# A helical minibinder for a DUF3127 protein

The starting design is an 80-residue, three-helix minibinder that rests mainly through helix 3 on the strands of its target, a DUF3127 domain-containing protein from Bacteroidota.

Target: MSYEITGKLVAKFDIVQRTENFKTREFVIEKSEDINGRTITNYVKFQCVQDKTAMPDRFNLGEEVKVMFNIKGTKWMKDGRENYITNLDAWRMETVKLTSDVDMPPSANYNDMPPPGEVVDDLPF

Starting design: SKELLRTMERLEREFSSRFDRLMREGASRSELERLRDEYDRRRQEAFAENDFEEEDAKILLGLMNFLFESNFRKFEEANQ

The two are predicted to dock like this:
Amino acid sequence: MSYEITGKLVAKFDIVQRTENFKTREFVIEKSEDINGRTITNYVKFQCVQDKTAMPDRFNLGEEVKVMFNIKGTKWMKDGRENYITNLDAWRMETVKLTSDVDMPPSANYNDMPPPGEVVDDLPF
Amino acid sequence: SKELLRTMERLEREFSSRFDRLMREGASRSELERLRDEYDRRRQEAFAENDFEEEDAKILLGLMNFLFESNFRKFEEANQ
Repeated sequence: MSYEITGKLVAKFDIVQRTENFKTREFVIEKSEDINGRTITNYVKFQCVQDKTAMPDRFNLGEEVKVMFNIKGTKWMKDGRENYITNLDAWRMETVKLTSDVDMPPSANYNDMPPPGEVVDDLPF
Repeated sequence: SKELLRTMERLEREFSSRFDRLMREGASRSELERLRDEYDRRRQEAFAENDFEEEDAKILLGLMNFLFESNFRKFEEANQ
């Protein structure tokens, strides 16, 4: 079963070459939810592997993103005890565009505006 | 450790290769399941023989899920 989450990309860790033929990367989504008038914030770490390790490079820290993932887990025996681990396997990332960012008129205070050359209309999808 | 990761990678790639060959040869569901069970056993033996940290387990899980999920998905599609 595939799942999705929307949140702020707050960390991108380095790609790590684990063997000659296998690489991994981790990143973190900050998810804030309003539960009974209280904001609850969680930091959710994801792993992506192989060609998916390039996915986070298309996004900036602080950007709202949608992450599609699978919940994976395994069990093993060690020293007579069962050990369990869970992994969130991210396989897709998308930008969440805010309409107000696109339609917002320029501020009358130009000190708060980005330079004109920073507006980029060619966003990856 | 890297040696454990290399052992696991070799096992999973061997599984993938033998699985693909059996699929091309029209192997029965029973034959494919016996192959899966053989490699499940060998994987558990490798875990039992090694001392590793929780971080190592997360890395191994990523490797196993990538390789194993790809083969399992092919198996399900072929047997739908």

Helix 3 meets target residues including Phe22, Lys72, Trp76 and Ile85. The preceding loop reaches target Trp76 and Lys78, while helix 1 touches target Thr19 and Glu20. All structures and binding changes here are computational predictions, not experimental observations.

Every mutation is in the binder, and each trial starts from, and is compared with, the best design so far.

## Trial 1: Lys58Trp and Asn65Gln

In helix 3, Lys58 touches target Ile85 and hydrogen-bonds through its backbone to target Gln47, while Asn65 lies against target Lys72. The pair is predicted to weaken binding and is dropped. The variant cannot be placed reliably on the target. Tryptophan may be too bulky here, but either mutation could be responsible.

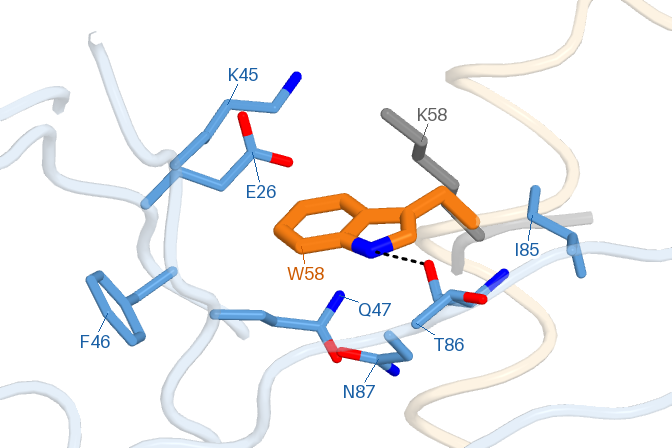
Lys58Trp, with the old side chain gray, the new one orange, and target residues including Gln47, Ile85 and Asn87 blue. Here and below, any dashes link polar atoms that lie close in one sampled model; the text follows the consensus of the predictions, so the two can differ.

## Trial 2: Asp51Tyr and Phe52Gln

In the binder's loop, Asp51 forms a salt bridge with target Lys78 and Phe52 rests on target Trp76. The variant scores below the starting design and is discarded. Its binding position is uncertain, plausibly because the loop gives up a charge pair and an aromatic contact at once.

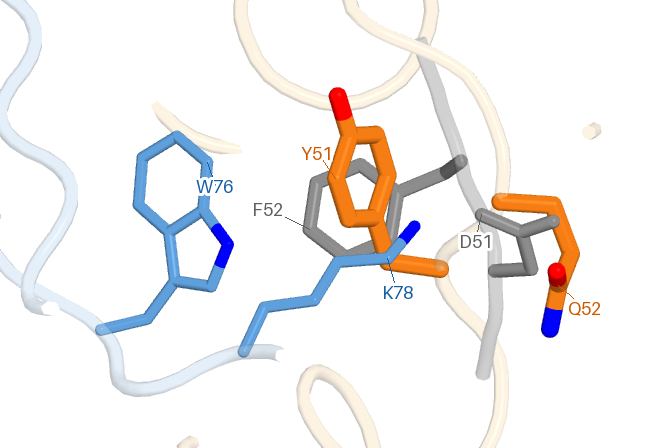
Asp51Tyr and Phe52Gln overlaid on the earlier pose, beside target Trp76 and Lys78.

## Trial 3: Leu61Lys and Phe66Leu

Leu61, in helix 3, nestles among target Lys72, Gly73, Thr74, Ile85 and Asn87, and Phe66 meets target Val49 and Gln50. These mutations are predicted to impair binding and are not kept. No dependable complex emerges. Burying a positive charge near target Lys72 is probably costly, though the smaller side chain at binder position 66 may contribute.

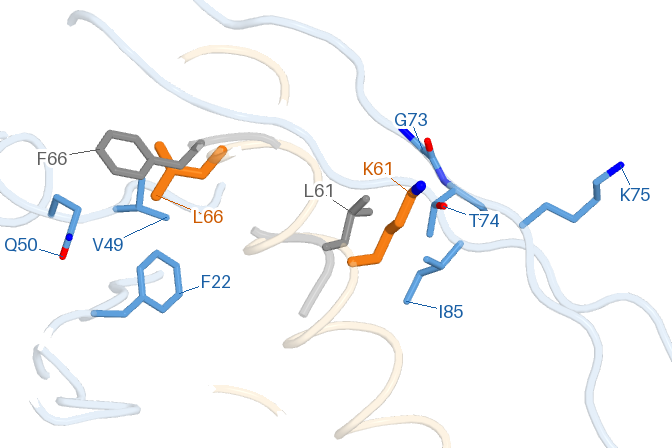
Leu61Lys and Phe66Leu overlaid on the earlier pose, with target Val49, Gln50, Thr74 and Ile85.

## Trial 4: Asn50Tyr and Asp51Trp

Both loop residues meet target Lys78, Asn50 glancingly and Asp51 through its salt bridge. Predicted binding diminishes, so the starting design stays. The variant's placement is unclear. Neither aromatic side chain replaces the negative charge, which is one possible cause.

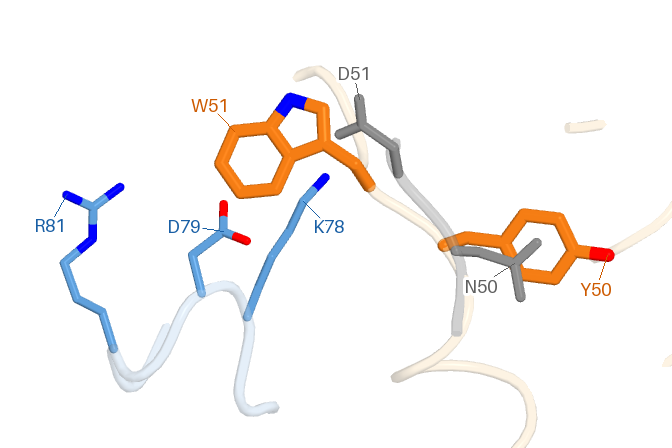
Asn50Tyr and Asp51Trp overlaid on the earlier pose, near target Lys78, Asp79 and Arg81.

## Trial 5: Arg13Glu and Phe47Leu

Arg13, in helix 1, grazes target Asn21, and Phe47, in helix 2, leans on target Trp76. The variant scores about level with the starting design and is not adopted. Neither new residue holds a steady target contact, while the backbone of binder Lys58 gains a hydrogen bond to target Asn87. The old contacts seem dispensable, or else the new bond compensates.

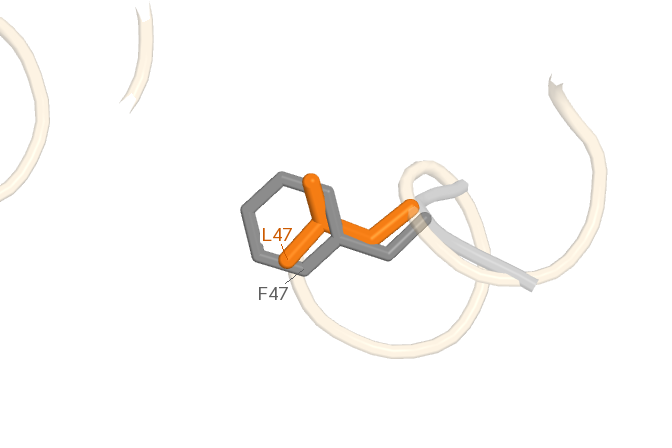
Phe47Leu with the old binder overlaid on the new pose, and no target residue near enough to draw.

## Trial 6: Lys2Glu

Lys2, early in helix 1, only brushes target Arg18. Reversing its charge leaves predicted binding essentially unchanged, and the lysine stays. Glu2 hardly reaches target Arg18 and Thr19, probably too peripheral for a useful salt bridge. Elsewhere, binder Leu5 meets target Thr19, and binder Glu69 approaches the similarly charged target Asp89.

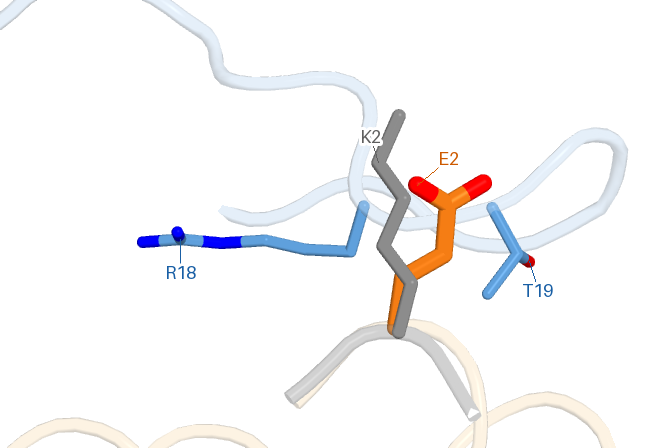
Lys2Glu near target Arg18 and Thr19, with the old binder overlaid on the new pose.

## Trial 7: Phe52Glu

Phe52, the loop residue against target Trp76, now changes alone. The mutation is predicted to weaken binding and is dropped. No trustworthy arrangement results. A carboxylate is likely a poor substitute for a nonpolar ring beside tryptophan, at least in the starting pose.

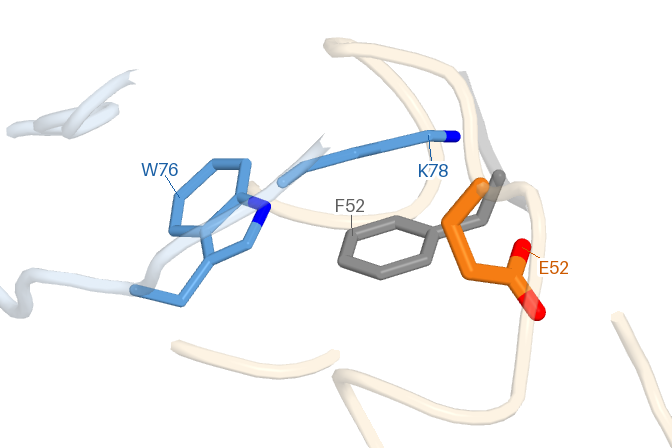
Phe52Glu overlaid on the earlier pose, beside target Trp76 and Lys78.

## Trial 8: Gln44Trp

Gln44, in helix 2, makes marginal contact with target Lys75 and Trp76. The variant scores about the same, leaving the starting design in place. Trp44 spreads over target Thr74, Trp76 and Ile85, but binder Phe47 leaves target Trp76, and binder Arg6 and Glu9 lose their bonds to target Glu20 and Thr19. Gains and losses appear to cancel.

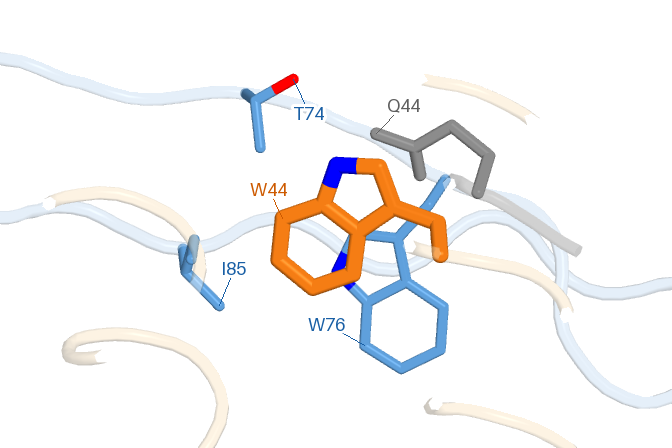
Gln44Trp with target Thr74, Trp76 and Ile85, the old binder overlaid on the new pose.

## Trial 9: Glu54Gln and Leu61Lys

Both helix 3 residues touch target Ile85, and Leu61 also covers target Lys72 through Thr74 and Asn87. The pair scores below the starting design and is set aside. Again the binder has no reliable placement. Leu61Lys is shared with trial 3, making it the likelier cause, although neither trial isolates it.

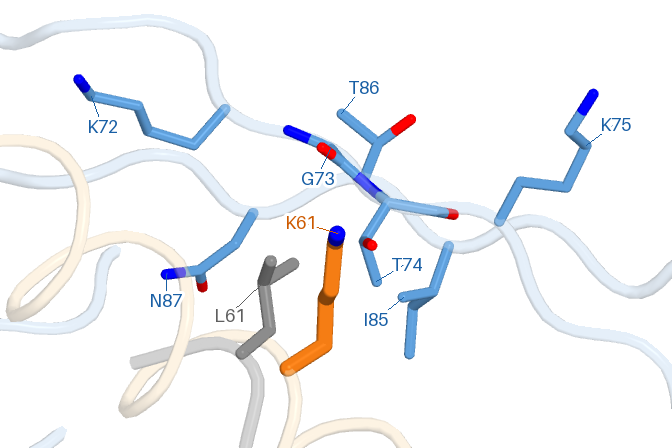
Leu61Lys overlaid on the earlier pose, among target Lys72, Gly73, Thr74, Ile85 and Asn87.

## Trial 10: Ala57Leu and Leu63Phe

In helix 3, Ala57 sits against target Trp76 and Ile85, and Leu63 against target Phe22. Together the mutations are predicted to boost binding greatly, and this becomes the best design so far.

Both larger side chains keep the same partners. Leucine probably fills the hydrophobic patch more completely, while phenylalanine offers ring-to-ring contact, but their shares cannot be separated. The binder also shifts: its Met8 meets target Thr19 and Phe22, and its Arg43 hydrogen-bonds to target Thr74. Binder Arg6, Glu9 and Phe52 lose their respective interactions with target Glu20, Thr19 and Trp76.

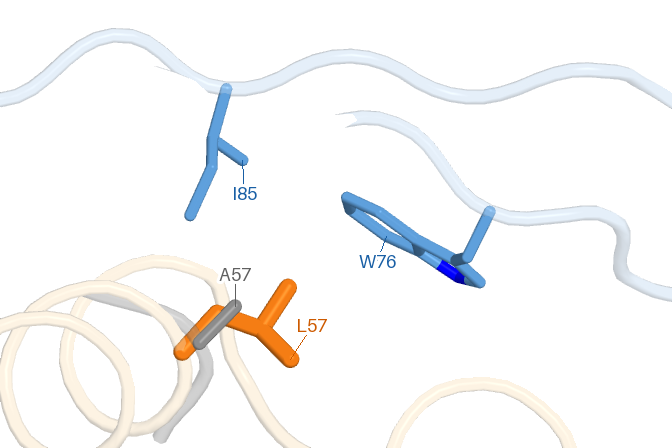
Ala57Leu beside target Trp76 and Ile85.

## Trial 11: Phe47Arg and Phe63Gln

Phe47 now lies on target Thr74 and Trp76, and Phe63 on target Phe22. Replacing both scores far below the best design so far, so both rings stay. Arg47 hydrogen-bonds to target Thr74 and the backbone of target Lys75, and Gln63 still touches target Phe22. The pose shifts, restoring the contacts of binder Glu9 and Phe52 while undoing those just gained by Met8 and Arg43. The polar contacts apparently cannot repay the lost hydrophobic burial.

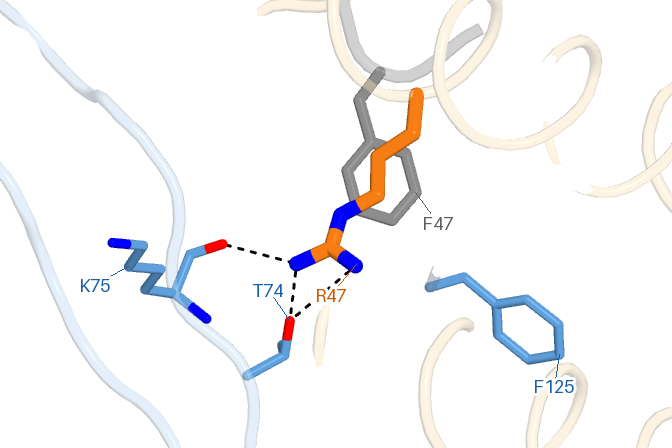
Phe47Arg with target Thr74, Lys75 and Phe125, the old binder overlaid on the new pose.

## Trial 12: Arg43Ala and Phe47Met

In helix 2, Arg43 touches and hydrogen-bonds to target Thr74, while Phe47 contacts target Thr74 and Trp76. The pair is predicted to improve binding and is carried forward. Ala43 has no lasting target contact, Met47 keeps both partners, and binder Met8 leaves target Phe22. These contacts do not explain the gain, though flexible methionine may fit the surface more comfortably.

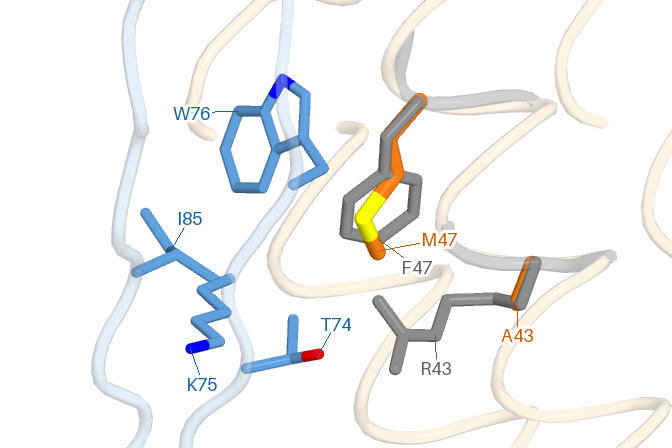
Arg43Ala and Phe47Met near target Thr74, Lys75, Trp76 and Ile85.

## Trial 13: Asn65Met

Asn65, in helix 3, now only skims target Lys72. Methionine is predicted to impair binding and is not kept. It makes the same faint contact, so the cause is not evident from the interface.

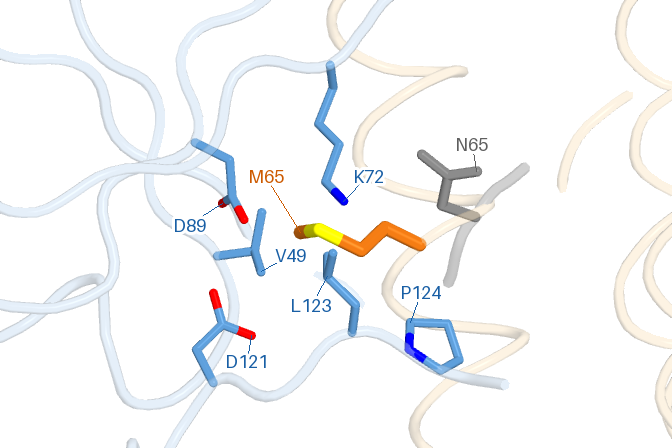
Asn65Met with target residues including Val49, Lys72, Asp89 and Pro124.

## Trial 14: Ala48Phe and Asp51Thr

Ala48, in helix 2, lightly touches target Trp76, Met77 and Lys78, and Asp51 pairs with that lysine. Predicted binding weakens sharply, and the variant is discarded. Phe48 settles against target Met77, but Thr51 has no stable partner. Binder Met47, Asn50 and Leu61 also lose interactions with target Trp76, Lys78 and Lys72, respectively. The missing salt bridge, the added bulk or both may unsettle this region.

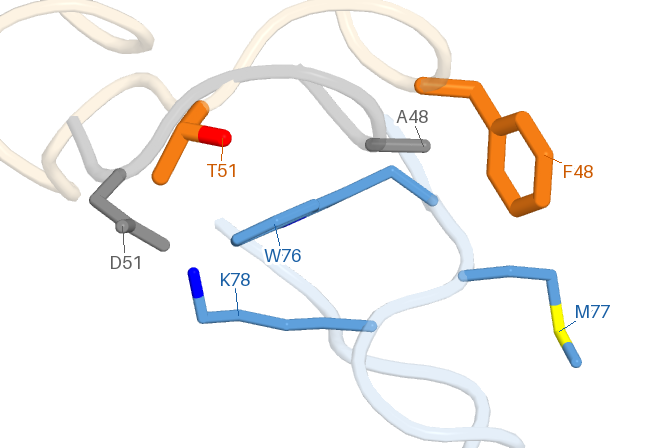
Ala48Phe and Asp51Thr beside target Trp76, Met77 and Lys78.

## Trial 15: Phe63Asn

Phe63, the partner of target Phe22, is replaced on its own. The mutation is predicted to diminish binding greatly, so phenylalanine remains. Asn63 still reaches target Phe22, while the backbone bond of binder Lys58 moves from target Gln47 to Asn87 and other helix 3 contacts rearrange. A small polar amide presumably cannot cover the target's ring as another ring does.

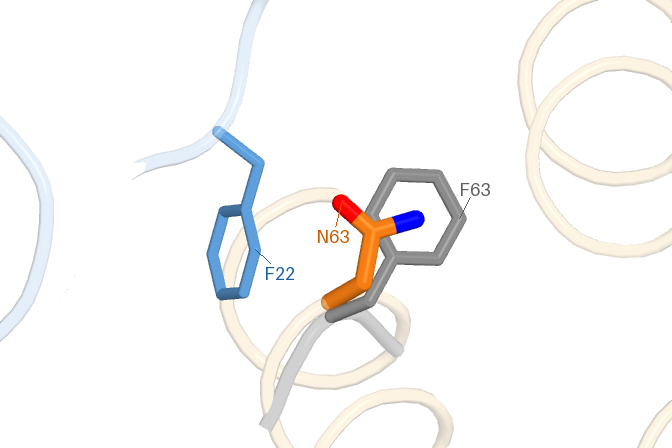
Phe63Asn beside target Phe22, with the old binder overlaid on the new pose.

## Trial 16: Lys58His

Lys58 rests against target Ile85, its backbone bonded to target Gln47. Histidine is predicted to strengthen binding and is kept. It preserves both contacts and adds hydrogen bonds to the backbone of target Thr86 and, through both its own backbone and side chain, to target Asn87. Binder Leu61 trades target Lys72 for Asn87. The compact ring, able to donate and accept hydrogen bonds, probably suits this polar site better than lysine or tryptophan.

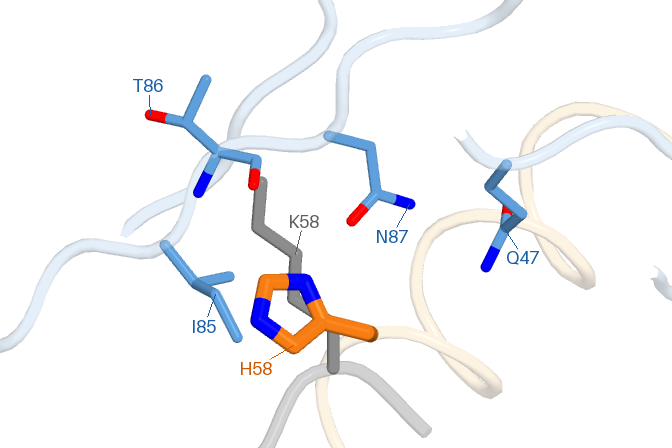
Lys58His among target Gln47, Ile85, Thr86 and Asn87.

## The resulting design

The best design overall carries Arg43Ala, Phe47Met, Ala57Leu, Lys58His and Leu63Phe. It scores far above the start, and its interface is predicted with confidence.

Final sequence: SKELLRTMERLEREFSSRFDRLMREGASRSELERLRDEYDRRAQEAMAENDFEEEDLHILLGFMNFLFESNFRKFEEANQ

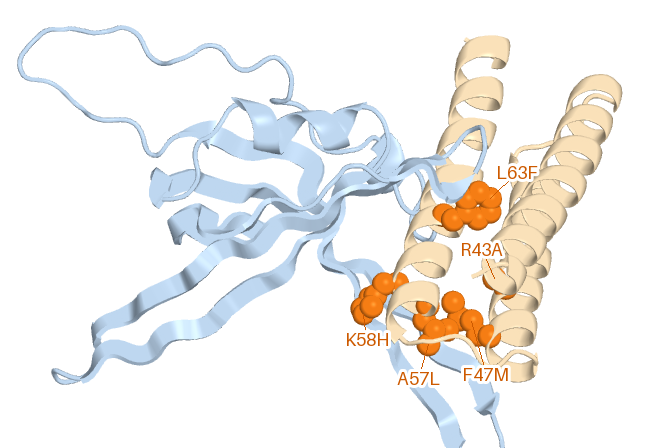
The whole final complex, with the target pale blue, the binder pale orange and side chains that differ from the start as orange spheres.

## What this target wants from a binder

The predictions favor an interface carried by helix 3, with an aromatic ring at binder position 63 against target Phe22 and a compact hydrogen-bonding histidine at 58 beside target Thr86 and Asn87. Single mutations support both choices.

Paired mutations suggest the other preferences: binder Leu57 and Leu61 around target Ile85, a nonpolar residue such as Met47 on target Thr74 and Trp76 alongside a small binder Ala43, and a negative charge at binder position 51 facing target Lys78.

The predictions argue against polar amides at binder position 63, lysine at 61, methionine at 65, removing Asp51 and, in the starting pose, glutamate at 52. They also give little reason to add aromatic bulk at binder positions 44 or 48, where new contacts come with losses elsewhere.